An antibody Fv against an acyl carrier protein

The surface we looked at was a patch of helix and loop on an acyl carrier protein from Comamonadaceae, where exposed hydrophobic side chains lay among polar and charged ones. An antibody Fv covered it, mostly with CDR-H3, CDR-L1 and CDR-L3. Every structure here was computed, and every effect on binding was a judgment drawn from a predicted interface, with nothing measured.

The target sequence was: MSHPQLPTIQRIISESLLIPADRIALENPIAGLHNIDSLSFEMIIVAMEAESGKSIEPENLMPLKTVGDLADLLNKLKQTS

The starting Fv was: VH: QVQLVQSGAEVKKPGSSVKVSCKASGGISGTIIISWVRQAPGQGLEWMGWIDIEDGVTNYAQKFQGRVIITADESSNTAYMELNSLKSEDTAVYYCAKIMPLDEEYNTGIGPAVIDIWGQGTMVTVSS VL: DIVLTQTPLSLPVSLGDQASISCRSSQSHGLLKPLTLLHWYLQKPGQSPKLLIYKVSDRYSGVPDRFSGSGSGTDFTLKISRVEAEDLGVYFCSQSQLFFRFTFGAGTKLELK

Predicted starting complex, target first:
Amino acid sequence: MSHPQLPTIQRIISESLLIPADRIALENPIAGLHNIDSLSFEMIIVAMEAESGKSIEPENLMPLKTVGDLADLLNKLKQTS
Amino acid sequence: QVQLVQSGAEVKKPGSSVKVSCKASGGISGTIIISWVRQAPGQGLEWMGWIDIEDGVTNYAQKFQGRVIITADESSNTAYMELNSLKSEDTAVYYCAKIMPLDEEYNTGIGPAVIDIWGQGTMVTVSS
Amino acid sequence: DIVLTQTPLSLPVSLGDQASISCRSSQSHGLLKPLTLLHWYLQKPGQSPKLLIYKVSDRYSGVPDRFSGSGSGTDFTLKISRVEAEDLGVYFCSQSQLFFRFTFGAGTKLELK
Repeated sequence: MSHPQLPTIQRIISESLLIPADRIALENPIAGLHNIDSLSFEMIIVAMEAESGKSIEPENLMPLKTVGDLADLLNKLKQTS
Repeated sequence: QVQLVQSGAEVKKPGSSVKVSCKASGGISGTIIISWVRQAPGQGLEWMGWIDIEDGVTNYAQKFQGRVIITADESSNTAYMELNSLKSEDTAVYYCAKIMPLDEEYNTGIGPAVIDIWGQGTMVTVSS
Repeated sequence: DIVLTQTPLSLPVSLGDQASISCRSSQSHGLLKPLTLLHWYLQKPGQSPKLLIYKVSDRYSGVPDRFSGSGSGTDFTLKISRVEAEDLGVYFCSQSQLFFRFTFGAGTKLELK
């Protein structure tokens, strides 16, 4: 089953980390993504904020492990007004 | 309780490669994440990268990206660090060390951590 | 990347002296700063580093209470209330960043006068 935010999160990660979008899967651990560090992760978070129009608080980042978790967070942000 | 034992000292020529092993033993419970840190003679400590022995996920310091390869053999609880294209400035003691995550509630790859247990070190000498 | 600046680089003492070592982090404020913490290590001559203090002020198991850590923001301090011979060596501060990435200070050598 595909995730509704998969294409969007793939684009965001691909642009922030400079890796091909088709190499990014929901099961990938964030910590293992090529070029991931504190700065590039902040770039991903800023892009997600711009995409959703919502702020992301640090406590929302604590439970994240996979790309799928990022996609879920983005989906949740888009569902609130 | 967890102990890290490293392979012995090596003497290498410039342009060659070295592969150092690190075996974890003792009261191992759950995932072991092994970091590599080096120390040139009379110098400070320099973090190189880590590996999660269970799933093979790696993360590298930018300075070493493309030159270092960290691998693991889960069945033997052993991590390896291979450094390629050696130069004289790579002469150092190479330590393996265990990462202890400090965000126990979530157990994520994002939260804070500390290095708590160190191996005995492996001297690698690169001389022409 | 974060730069950790330790002062002094060398600290000559007599046994029984108080000692104070500073570590200043270049880390700017950011969204993810609460996810990073500062630690202290001692490397005795000929030995591997050993953890002393983690999470700014928590003593690791077996570390005597004459060692204390403090600080906030970008400025951190390790204090030894009465230096003993076994305390001699090089002290490193270290800061963990996201994804278990680490930076170390250059070290402070605690040595006899």

I'll mark heavy-chain residues H: and light-chain residues L:, numbered sequentially along each chain, and leave target residues without a prefix. At the outset, CDR-H3 lay along M62 to K65, CDR-L1 rested on F41, I45 and their neighbors, and CDR-L3 spanned I30 to F41. Each variant was built from and compared with the best design up to that point, the parent sequence.

Variant 1. With L:L31R in place, the binder was predicted to outperform the parent sequence by a wide margin. The leucine in CDR-L1 had packed against I45 and P58. Arginine kept those contacts, reached L61, formed salt bridges with E42 and E49, and made backbone hydrogen bonds with E42 and I56. Its long stem could apparently stand in for leucine while its charged tip paired with the glutamates. That seemed to outweigh small losses nearby, including a hydrogen bond from L:L98 to S38. This became the parent sequence.

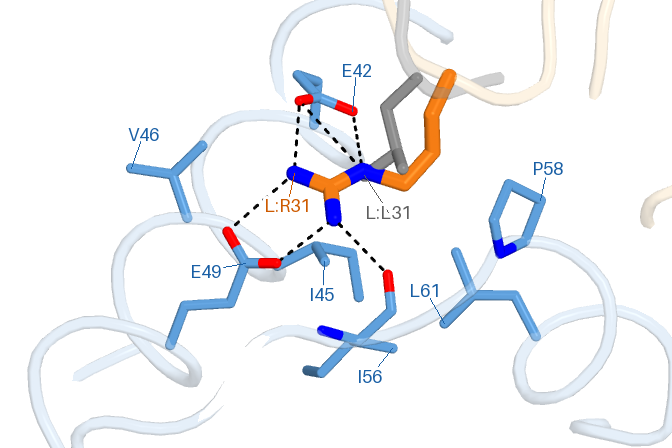
L:L31R beside E42, I45, E49, I56 and P58, with the old side chain in gray, the new one in orange and target residues in blue. Only one of the repeated predictions is pictured each time, with dashes for its possible hydrogen bonds; the text goes by what most predictions agree on, which may be fewer bonds.

Variant 2. When introduced into this binder, H:D103N/H:G109Y improved predicted binding. Both positions were in CDR-H3. Asparagine only grazed M62, as the aspartate had, but tyrosine packed against A31, which glycine had hardly reached. H:V57 also settled onto A31, and H:I110 onto F41. The ring may have filled a gap, though removing a negative charge near a target with exposed acids could also have helped. Both substitutions were carried forward, giving the parent sequence for the next variant.

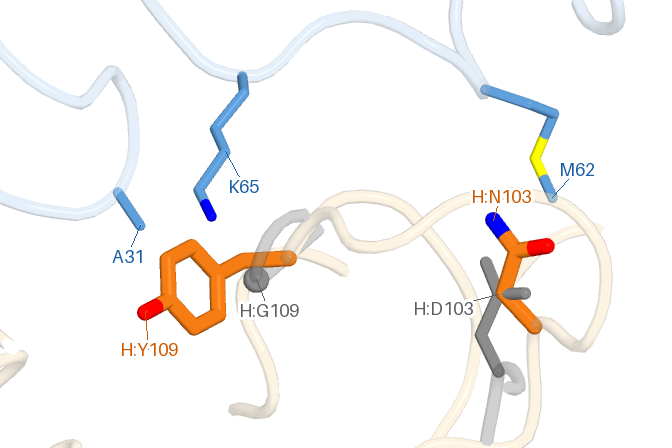
H:G109Y and H:D103N, shown with A31, M62 and K65.

Variant 3. With H:I33V/L:L98P, the modelled grip on the target was about the same. Position H:33, in CDR-H1, made no lasting contact with either side chain. In CDR-L3, proline gave up the leucine's packing on F41 and its backbone hydrogen bond to S38, while L:P34 picked up P58. The lost contacts seemed dispensable, and the parent sequence stayed.

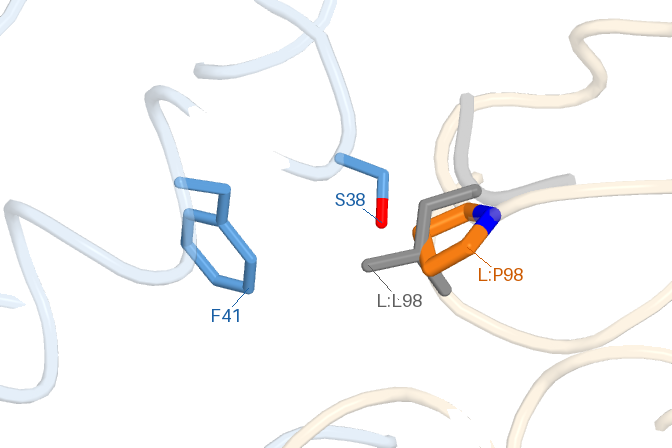
L:L98P next to S38 and F41.

Variant 4. The H:T108N/L:R31Y variant was predicted to be a weaker binder than the parent sequence, and was dropped. Tyrosine packed broadly, on I45, I56, E57, P58 and L61, and kept the hydrogen bond to I56, but the salt bridges to E42 and E49 were gone. Asparagine in CDR-H3 added a hydrogen bond to the L64 backbone and lost P63. I would suspect the missing charge, although the threonine replacement could have contributed.

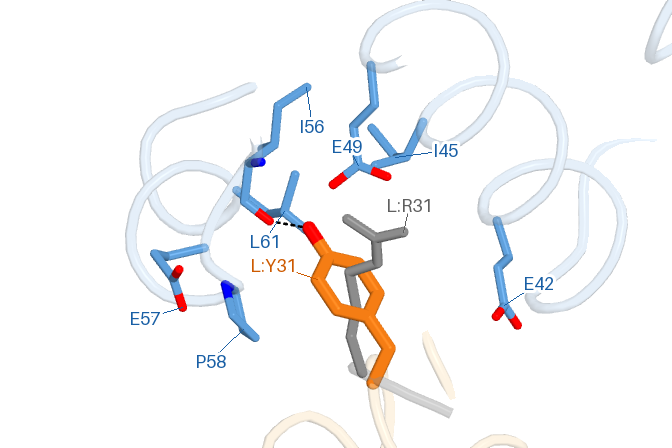
L:R31Y among E42, I45, E49, I56, E57, P58 and L61.

Variant 5. The H:Y109S/L:L35K change seemed to hurt in the prediction, so it was set aside. Serine scarcely reached A31, where the tyrosine had packed, and lysine in CDR-L1 lost the leucine's contact with M62. Each substitution put a polar side chain where a greasier one had covered a nonpolar spot, so either could have been responsible.

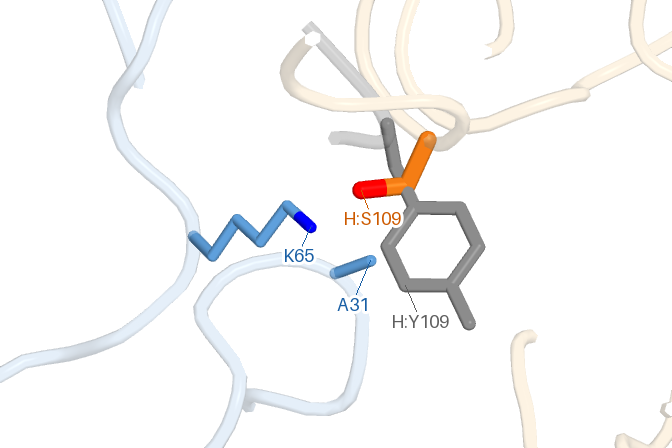
H:Y109S with A31 and K65.

Variant 6. With H:N103V/L:R101Y in place, the binder fell far below the parent sequence in the calculation. Valine now packed on M62, and tyrosine in CDR-L3 stayed against D37 while adding a hydrogen bond to the I36 backbone. Those added contacts did not explain the drop. One plausible cause was the removal of a positive charge beside the acidic D37, but the valine's effect could not be separated. Neither was kept.

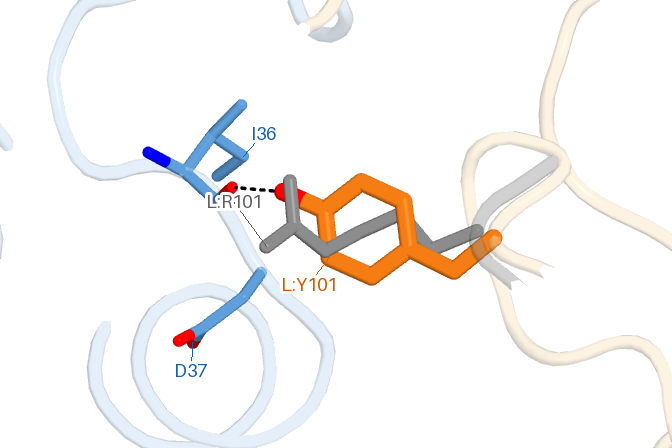
L:R101Y beside I36 and D37.

Variant 7. Introduced alone, L:Q97T had no appreciable effect on predicted binding. The glutamine in CDR-L3 had hydrogen-bonded to S38, and the shorter threonine only brushed it. That bond was probably worth little, as often happens when water can serve as a partner instead. The parent sequence kept its glutamine.

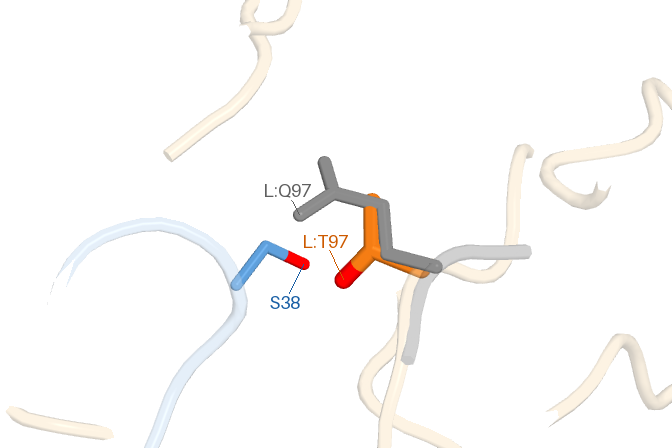
L:Q97T next to S38.

Variant 8. With L:L98P by itself, the binder was expected to hold the target about as well as before. The backbone hydrogen bond to S38 and the packing on F41 disappeared again, and H:I110 slipped off M62. This confirmed the tolerance seen in variant 3, perhaps because other residues still covered F41. With nothing gained, leucine stayed.

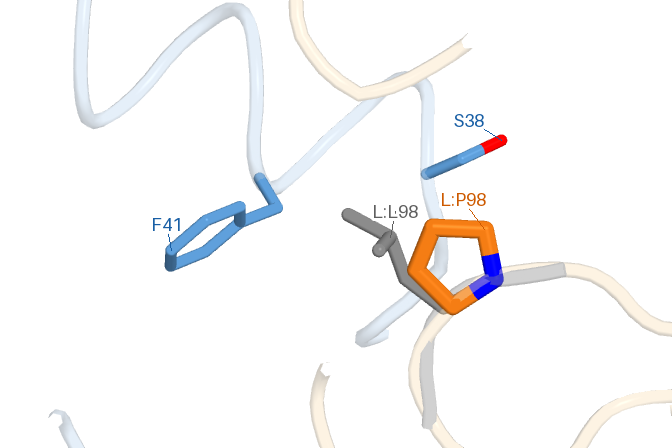
L:L98P with S38 and F41.

Variant 9. The H:I110F/L:L35I variant came out as the weaker binder in the model and was discarded. Phenylalanine in CDR-H3 touched the same hydrophobic cluster as isoleucine had: F41, L61, M62 and L64. Isoleucine at L:35, however, lost M62, while H:T108 came off L64 and L:L98 came off F41. The bulkier ring may have displaced its neighbors, or the branching at L:35 may have suited M62 poorly. Preserving hydrophobicity was evidently not enough.

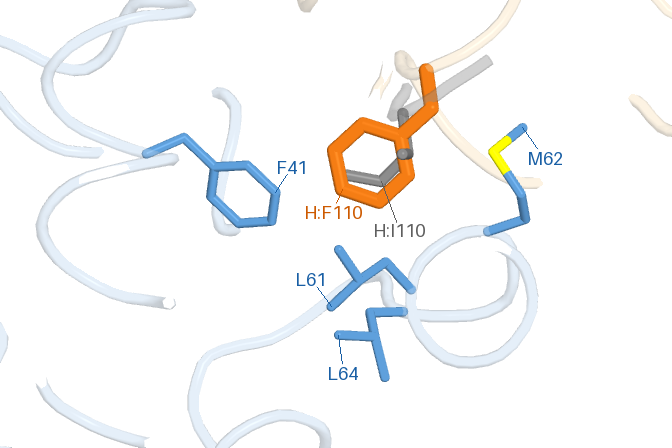
H:I110F against F41, L61, M62 and L64.

Variant 10. The H:Y106F/L:R101K change seemed to do nothing to predicted binding. Phenylalanine in CDR-H3 lay on M62 and P63 just as tyrosine had, and lysine took the arginine's place against D37. The ring and the positive charge both survived, which may have been all these positions needed. The parent sequence was unchanged.

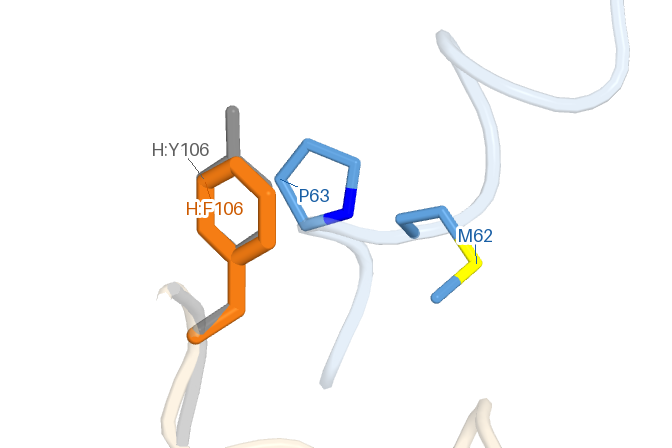
H:Y106F over M62 and P63.

Variant 11. With H:I110L/L:R31K in place, the binder was computed to underperform the parent sequence, which was retained. Leucine held F41 and L64 but lost L61 and M62. Lysine kept the salt bridge to E49 and the hydrogen bond to I56, but lost P58, and a backbone hydrogen bond replaced the salt bridge to E42. Arginine's broad tip may have spanned the glutamates better than a lone amine could, though the thinner packing at H:110 was an equally reasonable explanation.

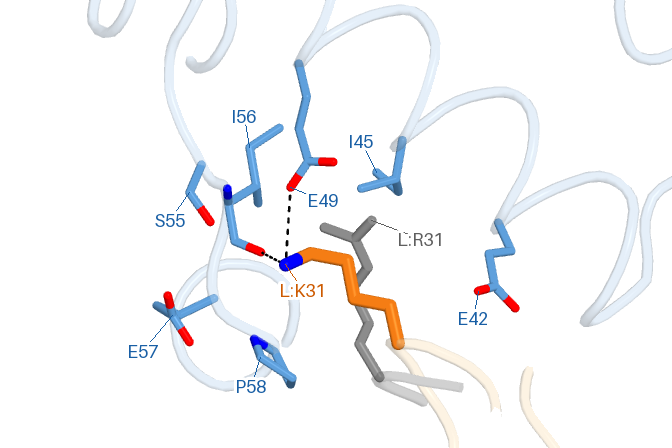
L:R31K with E42, I45, E49, I56 and P58.

Variant 12. When introduced into this binder, H:Y109W left predicted binding essentially unchanged. Tryptophan kept the contact with A31 and extended to P29 and K65. The site had room for a larger ring, but covering A31 may already have delivered whatever benefit was available. Tyrosine remained.

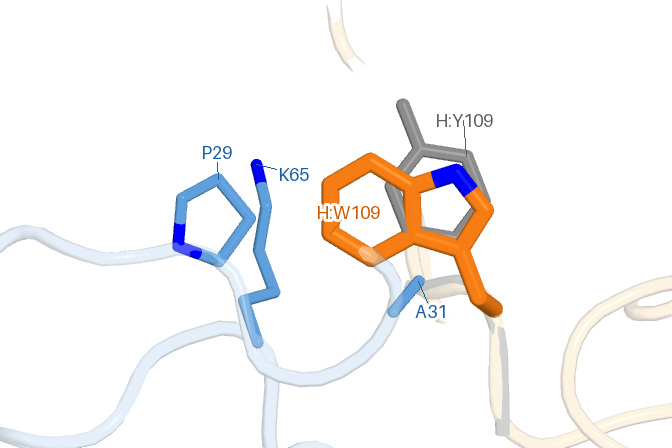
H:Y109W beside P29, A31 and K65.

Variant 13. With H:V57S/H:Y106H, the modelled grip was much worse, and the pair was rejected. Valine in CDR-H2 had packed on P29 and A31, whereas serine only skimmed P29. Histidine still contacted M62 and P63, but with a smaller, more polar ring. The H:V57 contact with A31 had also vanished in variant 10 without harm, so I would look instead to the loss of P29 packing, the polarity over M62 and P63, or both.

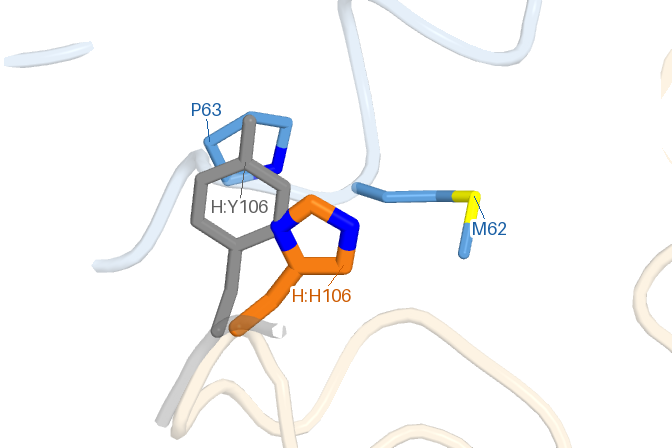
H:Y106H over M62 and P63.

Variant 14. The H:Y109R/L:F99M variant was predicted to be by far the weaker binder and went no further. The phenylalanine in CDR-L3 had nestled among I30, A31, I36, D37 and F41, and methionine let go of I30 and D37. Arginine made only glancing contact with P29 and A31. A flexible chain had replaced a flat ring at each site, probably loosening the fit around A31, though the blame could not be divided.

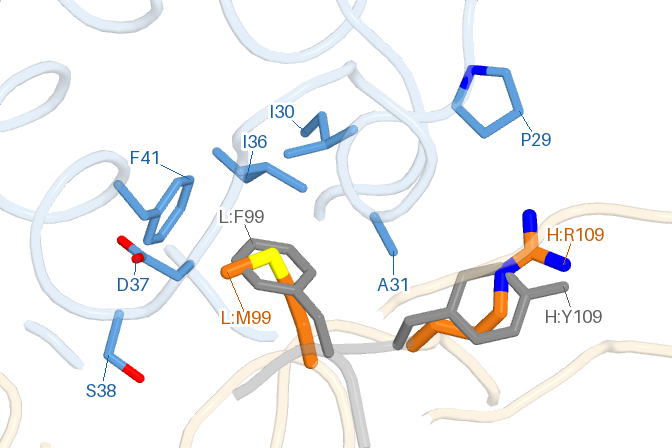
L:F99M and H:Y109R, shown with P29, I30, A31, I36, D37 and F41.

Variant 15. The L:R101N change seemed to hurt computed binding, and arginine stayed. The short, neutral asparagine hardly reached D37, and heavy-chain contacts with A31, M62 and K65 also fell away. Since lysine had been tolerated here and the tyrosine variant had fared badly, a long, positive side chain looked like the preference, even though the arginine showed no salt bridge.

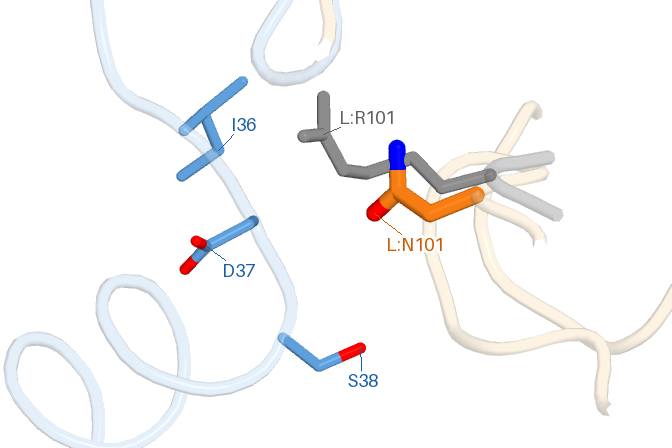
L:R101N near I36, D37 and S38.

Variant 16. With H:Y106F alone, the binder matched the parent sequence in the prediction. Packing on M62 and P63 was preserved, suggesting that the ring did the work and the hydroxyl was optional. The substitution was not adopted.

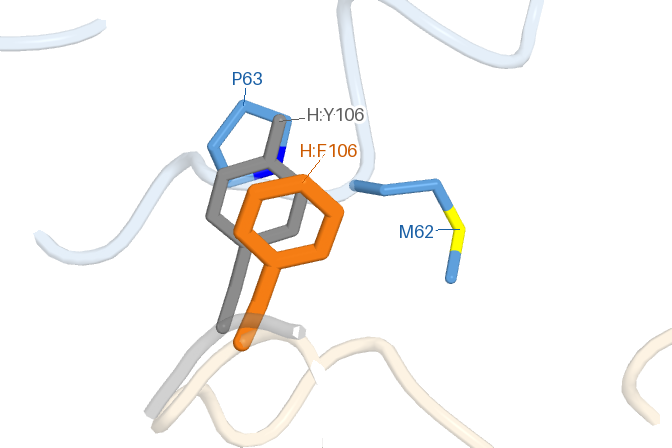
H:Y106F against M62 and P63.

The best design overall was therefore variant 2, carrying L:L31R/H:D103N/H:G109Y. Its interface was modelled with confidence, and it was predicted to bind far better than the starting Fv.

Its sequence was: VH: QVQLVQSGAEVKKPGSSVKVSCKASGGISGTIIISWVRQAPGQGLEWMGWIDIEDGVTNYAQKFQGRVIITADESSNTAYMELNSLKSEDTAVYYCAKIMPLNEEYNTYIGPAVIDIWGQGTMVTVSS VL: DIVLTQTPLSLPVSLGDQASISCRSSQSHGRLKPLTLLHWYLQKPGQSPKLLIYKVSDRYSGVPDRFSGSGSGTDFTLKISRVEAEDLGVYFCSQSQLFFRFTFGAGTKLELK

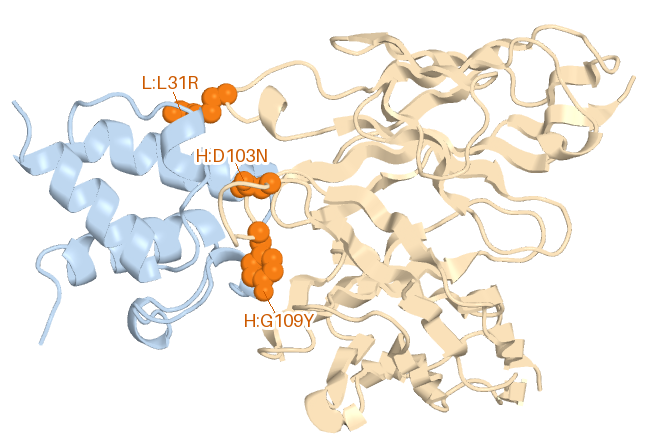
The whole final complex, with the target in pale blue, the binder in pale orange and the side chains that differ from the start as orange spheres.

So what did this target want? The predictions favored long, positive side chains facing its acids: arginine at L:31, reaching across I45 to E42 and E49, and arginine or lysine at L:101, beside D37. Those preferences had support from single substitutions.

Between the acids, the predictions favored close nonpolar packing, although that evidence came largely from paired substitutions. The better-ranked designs had phenylalanine at L:99 among I30, I36 and F41, isoleucine at H:110 in the F41, L61, M62 and L64 cluster, and leucine at L:35 on M62. They also had valine at H:57 on P29, tyrosine or tryptophan at H:109 over A31, and tyrosine or phenylalanine at H:106 over M62 and P63. The contacts that L:97 and L:98 made with S38 could each be given up.

The predictions argued against neutralizing either positive position, putting polar side chains on the nonpolar spots, or assuming that a similar-looking residue would fit as well. Extra contacts alone were no guarantee of better predicted binding.